Client: What surface does the antibody cover on our target, mitochondrial Cx9C motif-containing protein 4 from Scleractinia?

Consultant: It covers a hydrophobic patch formed by helices, plus an adjoining loop and its charged flank. The structures are predictions, and every verdict on binding is computed from them rather than measured.

Client: Here are the sequences, numbered sequentially along each chain rather than by an antibody scheme.

Target: MSGSKRLPCQKEACAIQKCLQEYSYQEDRCQDVIEAMKKCCFRNSAINTDLCLGFKKEFEQWKVANSEK

Starting antibody: VH: EVQLLESGGGLVQPGGSLRLSCAASGFTFVFIKMSWVRQAPGKGLELVSDIISLFLSYATYYSDSVKDRFTISRDDSKNTLYLQMNSLRAEDTAVYYCTVRSKKGGLYWGQGTLVTVSS VL: DIQLTQSPSSLSASVGDRVTITCRASQSVYKNGYNYVHWYQQKPGKAPKLLIYRASNLESGVPSRFSGSGSGTDFTLTISSLQPEDFATYYCQHNLALHFTFGGGTKVEIK

The two are predicted to dock like this:
């Protein structure tokens, strides 16, 4: 049962950490995992959690752009 | 488009303190290493300090010339980078630039804020 | 730390001349398919502006007379036909490691 509880987007955050370590901290080489983290945080269930707090302004902009759905 | 706006520069006596701010927009701030670069009058470019993202626990770097006197920090909720400068010396006189790494690896620059340390 | 040596430190040239500036790194800046050297133009009183990223790629909006070449430790910025607005100081930069460094700069003066 260990590991049954996980913060929202924790898997995506760990993937970013691994990518940054592999590519000598070059964010430009980690764009796919960065986009995956952003997509994970762009959900009402995740956006107010600790890992996603830095995305709140961008999420509001994203919601406006996607209100046409 | 990336926008970086520095503020907080000014004239200060040796031994004094200043706090610089950089308001950032046009990119996802939380992922990106942020840096301060300075240029003394008539001189070249010098990296002052870096702070990396939350995803590497906000690890910091300081050049030897400012270590133990300057403190870099960031507030990801405000998209703002800070530099607390203490025990200022005449040789700290420079234009201070906020910089960010683009998705392609190069730096984008703010317009800079002048810090003058003189008696 | 990776140190960058630019040469020359200054030069004078005429409009229309081909200008070449070099940047040598103390260690390779090549990793995982990319050379992590970038070039900047700085005009007096202005912030530096990105010209070339990852050794050879032209930044959007930069005139095609600018080009970059090189790999590993040796890099070149070329201006194929110097224009009056190209009066500036040019810097190379690497950002492969956790922190980055700049070359000493090359001041280009137009006769």
């Amino acid at each position: 049962m260990s590991g049954s509880k996980r913060l929202p987007c924790q898997k995506e955050a760990c993937a970013i950490q691994k990518c940054l370590q592999e590519y000598s901290y070059q964010e430009d080489r980690c764009q796919d995992v960065i986009e995956a983290m952003k997509k994970c945080c762009f959900r009402n269930s995740a956006i107010n959690t600790d890992l996603c707090l830095g995305f709140k302004k961008e999420f509001e902009q994203w919601k406006v752009a996607n209100s046409e759905k | 488009e990336v926008q970086l706006l520095e503020s907080g520069g000014g004239l200060v006596q040796p031994g004094g303190s200043l706090r610089l701010s950089c308001a950032a927009s046009g990119f996802t701030f939380v992922f990106i290493k942020m840096s301060w670069v300075r240029q003394a009058p008539g001189k070249g470019l010098e990296l002052v300090s870096d702070i990396i993202s939350l995803f590497l626990s906000y690890a910091t770097y300081y050049s030897d010339s400012v270590k133990d006197r300057f403190t870099i920090s960031r507030d990801d909720s405000k998209n703002t980078l800070y530099l607390q400068m203490n025990s200022l010396r005449a040789e700290d006189t420079a234009v201070y630039y906020c910089t960010v790494r683009s998705k392609k690896g190069g730096l984008y620059w703010g317009q800079g804020t002048l810090v003058t340390v003189s008696s | 730390d990776i140190q960058l040596t630019q040469s020359p430190s200054s030069l004078s040239a005429s409009v229309g001349d081909r200008v070449t500036i070099t940047c040598r790194a103390s260690q390779s800046v090549y990793k995982n398919g990319y050379n992590y050297v970038h070039w900047y133009q700085q005009k007096p009183g202005k912030a530096p502006k990105l010209l070339i990223y990852r050794a050879s790629n032209l930044e959007s909006g930069v005139p095609s007379r600018f080009s970059g070449s090189g790999s590993g430790t040796d890099f070149t910025l070329t201006i194929s036909s110097l224009q009056p607005e190209d009066f500036a100081t040019y810097y190379c930069q690497h950002n492969l490691a956790l922190h980055f460094t700049f070359g000493g700069g090359t001041k280009v003066e137009i006769k």

What does the first trial, heavy-chain leucine 54 to isoleucine, do?

Consultant: It is predicted to be neutral. In CDR-H2, leucine rests against target Leu51, whereas isoleucine only grazes target Asp50, suggesting that the original contact matters little. The starting design remains the incumbent, our best so far.

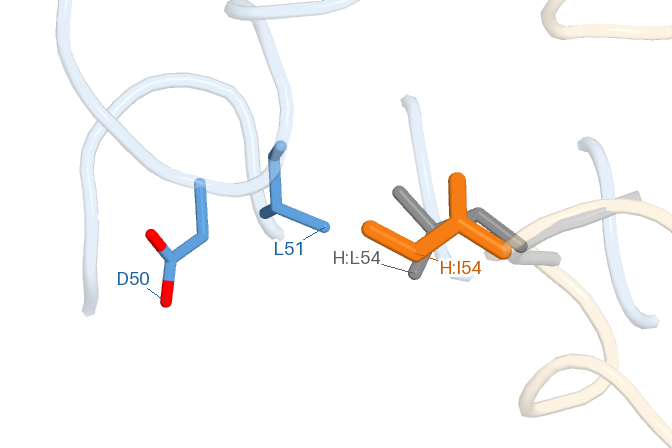
Heavy-chain leucine 54 to isoleucine near target Asp50 and Leu51, with old side chains gray, new ones orange and target residues blue. Only one of the repeated predictions is pictured each time, with dashes for its possible hydrogen bonds; only those that persist from model to model count as bonds in the text.

Client: What about heavy-chain phenylalanine 55 to arginine, with light-chain asparagine 95 to proline and leucine 98 to phenylalanine?

Consultant: That ranks worse and is dropped. Heavy-chain Phe55 nestles against target Ala13, Ile16 and Met37. In light-chain CDR-L3, Asn95 makes a backbone hydrogen bond with target Gln26, and Leu98 meets target Tyr25. The variant cannot be placed reliably. A charge in a hydrophobic patch is one plausible cause, but the three replacements are inseparable.

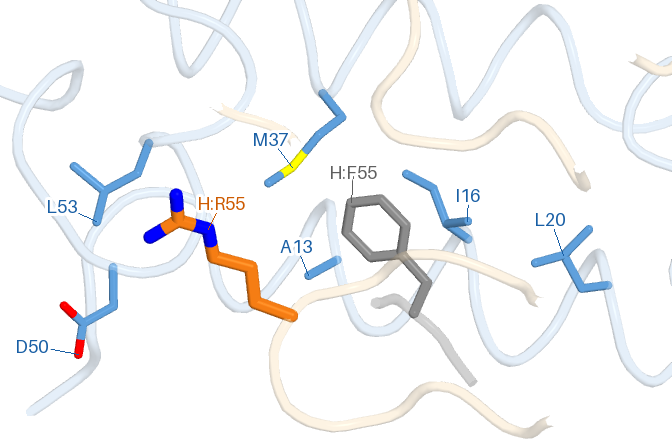
Heavy-chain phenylalanine 55 to arginine, overlaid on the earlier pose, near target Ala13, Ile16 and Met37.

Client: And heavy-chain isoleucine 52 to methionine with light-chain alanine 97 to glycine?

Consultant: The modelled interface improves, making this the incumbent. Neither residue at heavy-chain 52 touches the target consistently. Light-chain Ala97 only brushes target Ser24 and Gln26, while glycine forms a backbone-to-backbone hydrogen bond with Ser24. Heavy-chain Phe31 also reaches target Lys38. Glycine may let the loops approach more closely, though the credit belongs to the pair.

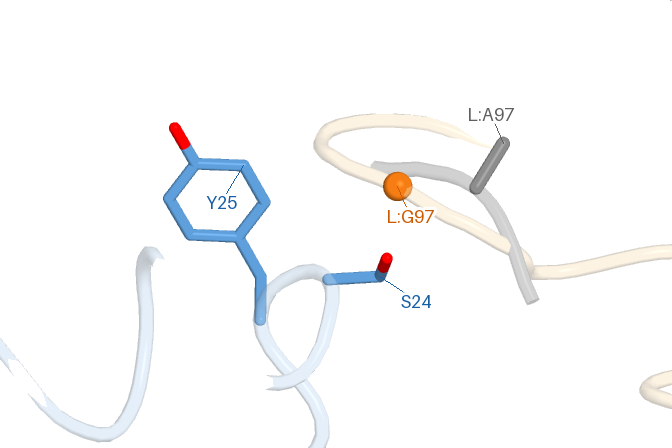
Light-chain alanine 97 to glycine beside target Ser24 and Tyr25.

Client: How does light-chain tyrosine 34 to arginine fare?

Consultant: Computed binding holds level, so tyrosine stays. Both side chains lie against target Arg29 from CDR-L1. Arginine adds a salt bridge to target Asp28 but puts like charges together. Hydrogen bonds also disappear from heavy-chain Arg101 to target Gln26 and from light-chain Tyr36 to target Arg29. Gains and losses may cancel.

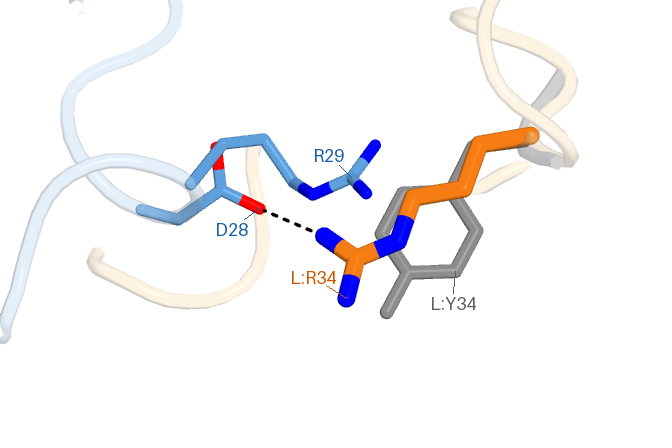
Light-chain tyrosine 34 to arginine beside target Asp28 and Arg29.

Client: Take light-chain glycine 97 to arginine with leucine 98 to tyrosine.

Consultant: The pair is predicted to be deleterious and is set aside. Tyrosine keeps leucine's contact with target Tyr25, but arginine loses glycine's bond to target Ser24 and finds no lasting partner. Heavy-chain Thr28 also stops packing against target Glu58. Bulk at light-chain 97 may be responsible, although it is not tested alone.

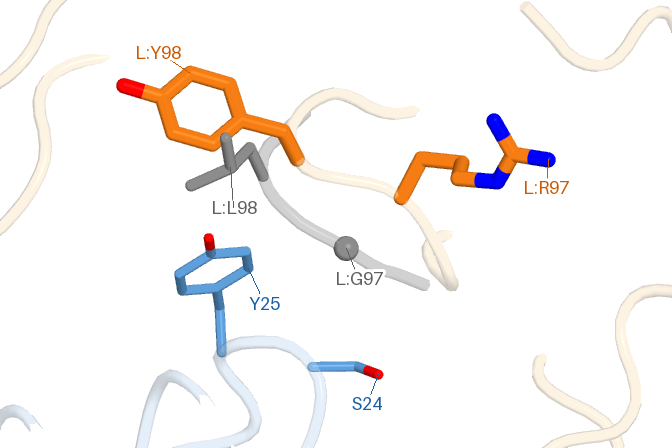
Light-chain glycine 97 to arginine and leucine 98 to tyrosine near target Ser24 and Tyr25.

Client: What happens with heavy-chain arginine 101 to leucine?

Consultant: Computed binding goes down sharply, and the incumbent stands. This CDR-H3 arginine hydrogen-bonds to target Gln26 and the Tyr25 backbone, and forms a salt bridge with target Glu27. With leucine, no dependable pose emerges. A wholly nonpolar side chain probably suits these polar surroundings poorly.

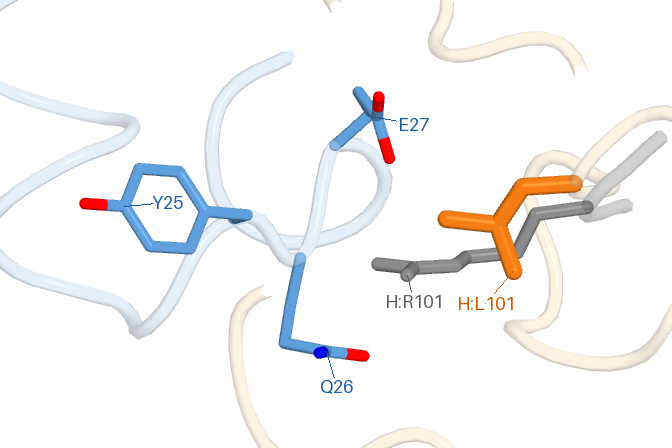
Heavy-chain arginine 101 to leucine near target Tyr25, Gln26 and Glu27.

Client: And heavy-chain phenylalanine 55 to leucine?

Consultant: It ranks far worse, so phenylalanine stays. The ring sits against target Ala13, Ile16 and Met37, while the leucine variant has no trustworthy placement. Hydrophobicity alone seems insufficient here; the ring's particular size and flat shape probably matter.

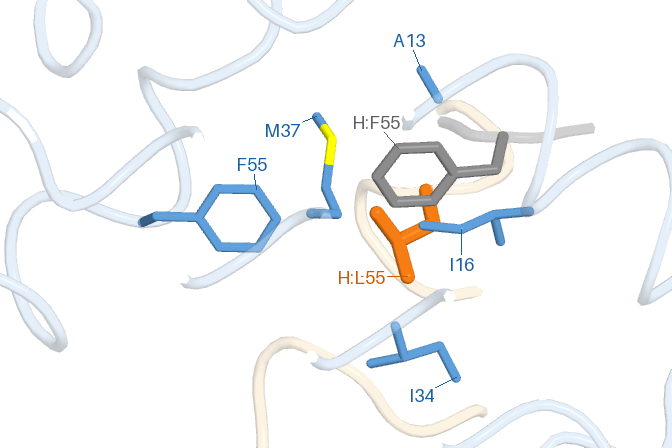
Heavy-chain phenylalanine 55 to leucine among target Ala13, Ile16, Ile34, Met37 and Phe55.

Client: Suppose we combine heavy-chain arginine 101 to lysine with light-chain tyrosine 34 to methionine.

Consultant: The ranking hardly moves, and neither is kept. Lysine, also long and positive, reproduces arginine's bonds to target Tyr25, Gln26 and Glu27. Methionine preserves the packing against target Arg29, though light-chain Tyr36 loses its hydrogen bond there. Retaining most contacts may explain the tie.

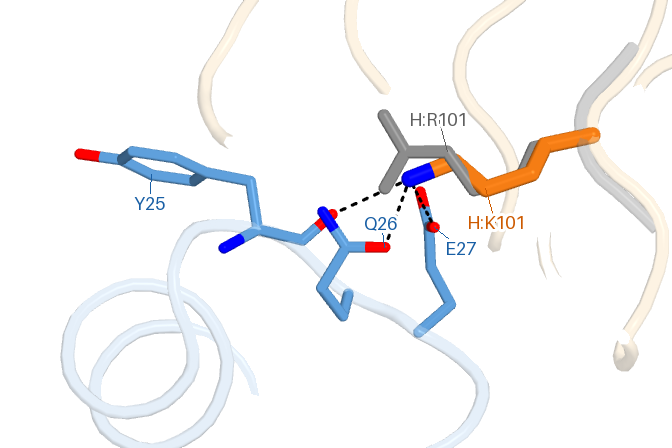
Heavy-chain arginine 101 to lysine near target Tyr25, Gln26 and Glu27.

Client: What does heavy-chain isoleucine 32 to lysine do?

Consultant: It is computed to be favorable and joins the incumbent. In CDR-H1, isoleucine lies against target Glu27 without complementing its charge. Lysine keeps that packing and adds a salt bridge, the likely source of the gain.

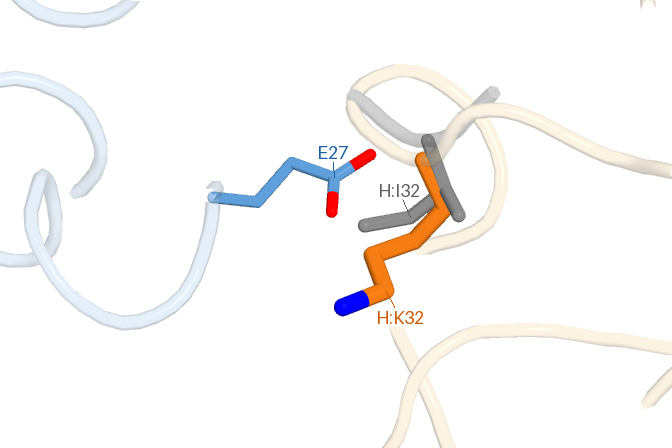
Heavy-chain isoleucine 32 to lysine beside target Glu27.

Client: How about heavy-chain lysine 103 to glutamate with light-chain leucine 98 to isoleucine?

Consultant: They are predicted to be neutral and are not adopted. Either residue at heavy-chain 103 merely skims target Asp28, and isoleucine meets target Tyr25 as leucine does. Heavy-chain Lys32 loses its salt bridge to target Glu27, and the contacts leave unclear why that costs so little.

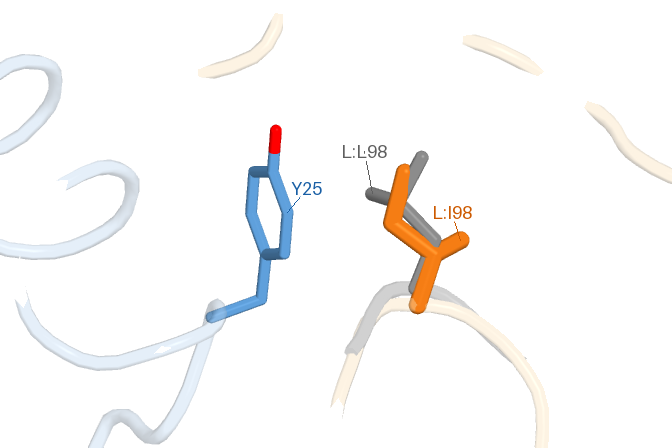
Light-chain leucine 98 to isoleucine beside target Tyr25.

Client: And light-chain tyrosine 34 to arginine on the present incumbent?

Consultant: Again the modelled interface is about as good, and tyrosine remains. Arginine keeps the contact with target Arg29, despite their like charges, and bridges to target Asp28. However, light-chain Arg54 loses its own bridge to Asp28, so one may simply displace the other.

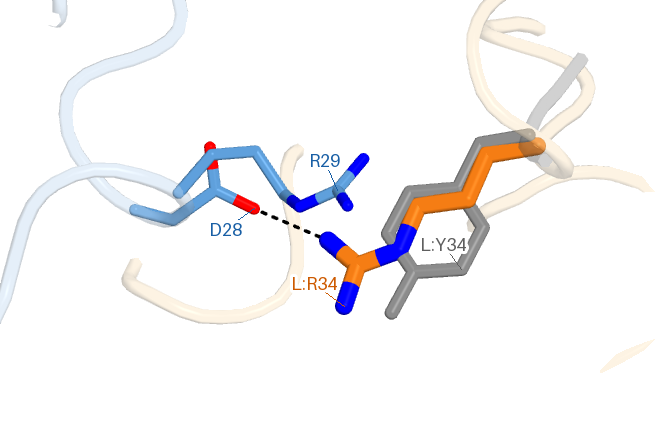
Light-chain tyrosine 34 to arginine near target Asp28 and Arg29.

Client: What if that replacement accompanies heavy-chain phenylalanine 31 to leucine and lysine 33 to arginine?

Consultant: Computed binding goes up, and all three enter the incumbent. Heavy-chain Leu31 keeps target Ile34 and trades target Lys38 for the more hydrophobic target Phe55. Heavy-chain 33 loses a backbone hydrogen bond with target Glu27 and just grazes target Tyr25. Light-chain Arg34 still lies against target Arg29, and also packs and pairs with target Asp28.

Elsewhere, light-chain Tyr36 moves its hydrogen bond from target Arg29 to Asp28, and heavy-chain Lys103 meets target Gln31. Heavy-chain Arg101 loses its salt bridge. The interface seems to resettle, and no single replacement can claim the gain.

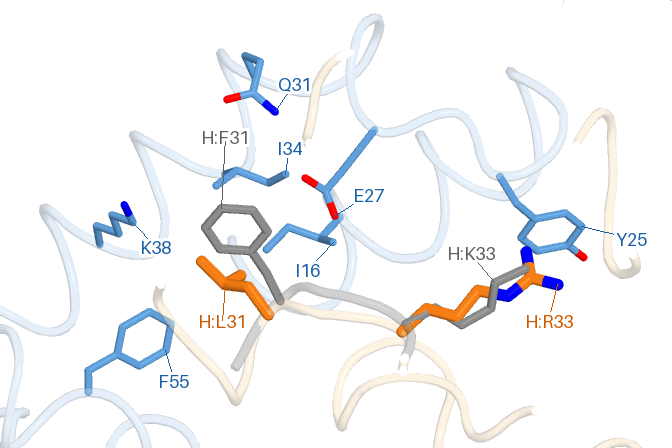
Heavy-chain phenylalanine 31 to leucine and lysine 33 to arginine near target Tyr25, Glu27, Ile34, Lys38 and Phe55.

Client: What comes of heavy-chain arginine 101 to histidine with light-chain asparagine 32 to histidine?

Consultant: The pair is predicted to be beneficial and is carried forward. Heavy-chain His101 gives up the bond to target Tyr25's backbone and only brushes target Glu27, so arginine is evidently dispensable by now. Light-chain His32 retains asparagine's contact with target Tyr23 and backbone bond with target Arg29, adding packing against Arg29 and a hydrogen bond to target Ser24.

Heavy-chain Met52 now reaches target Tyr25, while light-chain Arg34 stops packing against target Asp28. The light-chain histidine's polar ring may help, but its effect is not isolated.

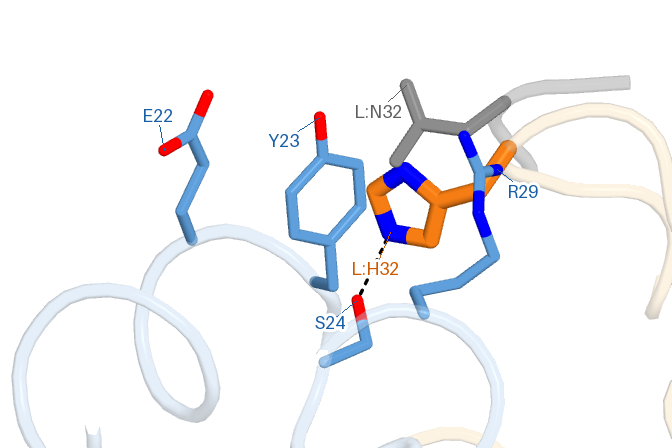
Light-chain asparagine 32 to histidine near target Tyr23, Ser24 and Arg29.

Client: Consider heavy-chain threonine 28 to proline, leucine 54 to phenylalanine and phenylalanine 55 to tryptophan.

Consultant: The modelled interface deteriorates greatly, and the incumbent holds. Proline loses threonine's contact with target Phe55 and hydrogen bond to target Glu58. Phenylalanine reaches target Met1 and Leu51, where leucine scarcely touches, and tryptophan adds target Leu20 to the old ring's contacts. Yet heavy-chain Val30 and Leu31 lose target Phe55 and Ile34, respectively. Proline or the added bulk may unseat CDR-H1.

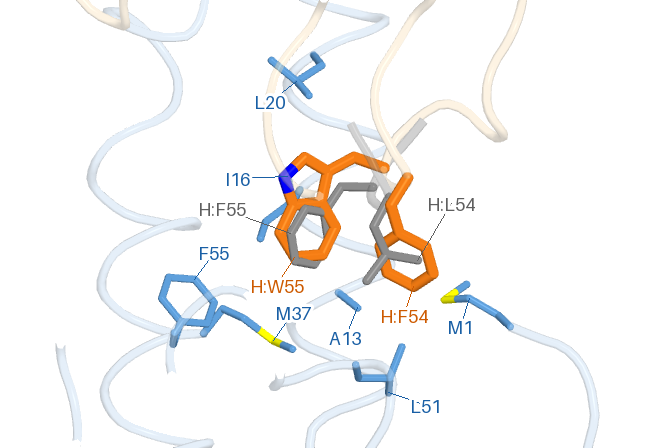
Heavy-chain phenylalanine 55 to tryptophan and leucine 54 to phenylalanine near target Met1, Ile16, Leu20, Met37, Leu51 and Phe55.

Client: And heavy-chain phenylalanine 55 to tyrosine, serine 102 to arginine and lysine 103 to alanine?

Consultant: That is computed to be unfavorable and is discarded. Tyrosine keeps target Ala13, Ile16 and Met37 but loses target Phe55. Serine grazes target Glu27, whereas arginine has no consistent contact. Alanine preserves lysine's backbone bond with target Asp28 and swaps target Gln31 for Glu27. Tyrosine's hydroxyl may fit the hydrophobic patch badly, though the other replacements could contribute.

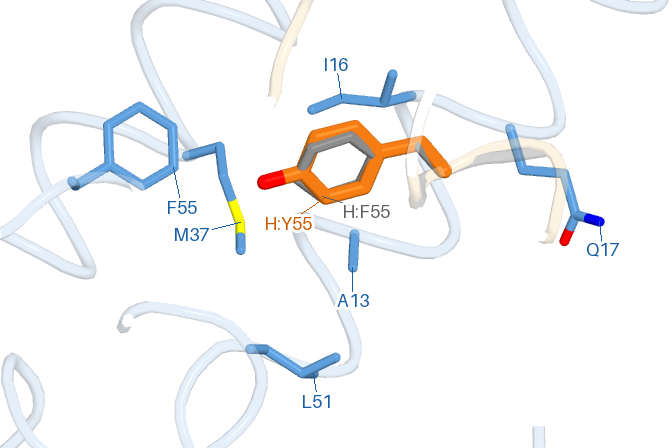
Heavy-chain phenylalanine 55 to tyrosine near target Ala13, Ile16, Met37 and Phe55.

Client: What about light-chain arginine 34 to histidine?

Consultant: Computed binding is essentially unchanged, so arginine stays. Histidine only skims target Asp28 and Arg29, shedding both the salt bridge and the nearby like charge, which may offset each other. Light-chain Tyr36 loses its hydrogen bond to target Asp28, while heavy-chain Lys103 gains a backbone bond with target Glu27.

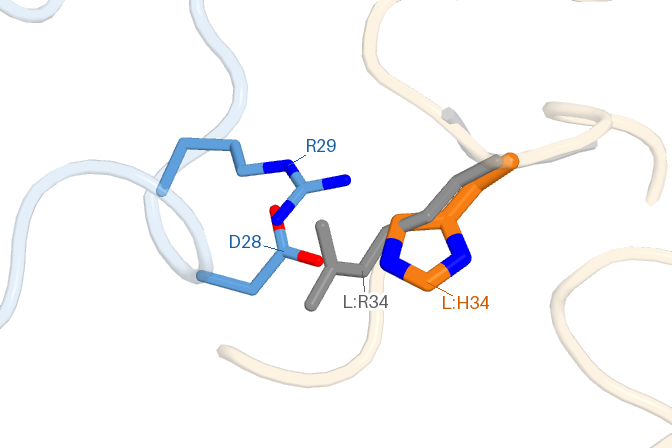
Light-chain arginine 34 to histidine beside target Asp28 and Arg29.

Client: Which design comes out best overall?

Consultant: The incumbent from trial 13 ranks far better than the start, with a confidently predicted interface. It carries heavy-chain Leu31, Lys32, Arg33, Met52 and His101, and light-chain His32, Arg34 and Gly97.

Its sequence: VH: EVQLLESGGGLVQPGGSLRLSCAASGFTFVLKRMSWVRQAPGKGLELVSDIMSLFLSYATYYSDSVKDRFTISRDDSKNTLYLQMNSLRAEDTAVYYCTVHSKKGGLYWGQGTLVTVSS VL: DIQLTQSPSSLSASVGDRVTITCRASQSVYKHGRNYVHWYQQKPGKAPKLLIYRASNLESGVPSRFSGSGSGTDFTLTISSLQPEDFATYYCQHNLGLHFTFGGGTKVEIK

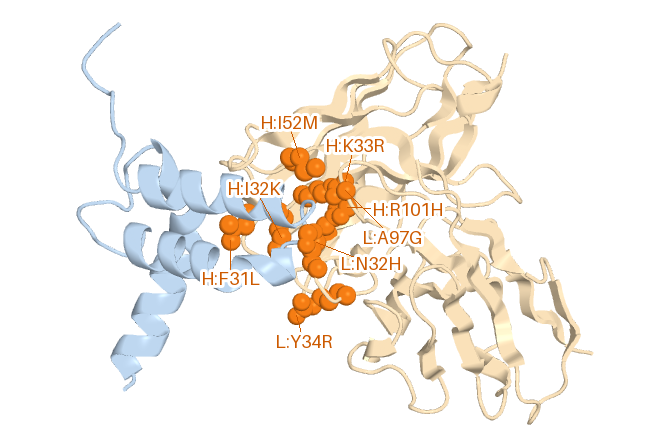
The whole final complex, with the target pale blue, the antibody pale orange and side chains that differ from the start as orange spheres.

Client: So what does this target want from a binder?

Consultant: On the hydrophobic patch, the predictions favor phenylalanine at heavy-chain 55, against target Ala13, Ile16, Met37 and Phe55. Nonpolar heavy-chain Val30, Leu31 and Leu56 accompany it, while heavy-chain Thr28 hydrogen-bonds to target Glu58. On the charged flank, they favor lysine at heavy-chain 32, facing target Glu27. Around target Ser24 and Tyr25, the preferred combination has glycine at light-chain 97, histidine at light-chain 32 and a hydrophobic residue at light-chain 98. Light-chain 34 tolerates several side chains.

The predictions argue against leucine at heavy-chain 101, where polar residues are accepted, and against replacing heavy-chain Phe55, although only leucine is tested alone there. More tentatively, they disfavor bulk at light-chain 97 and extra contacts that come at the expense of existing ones.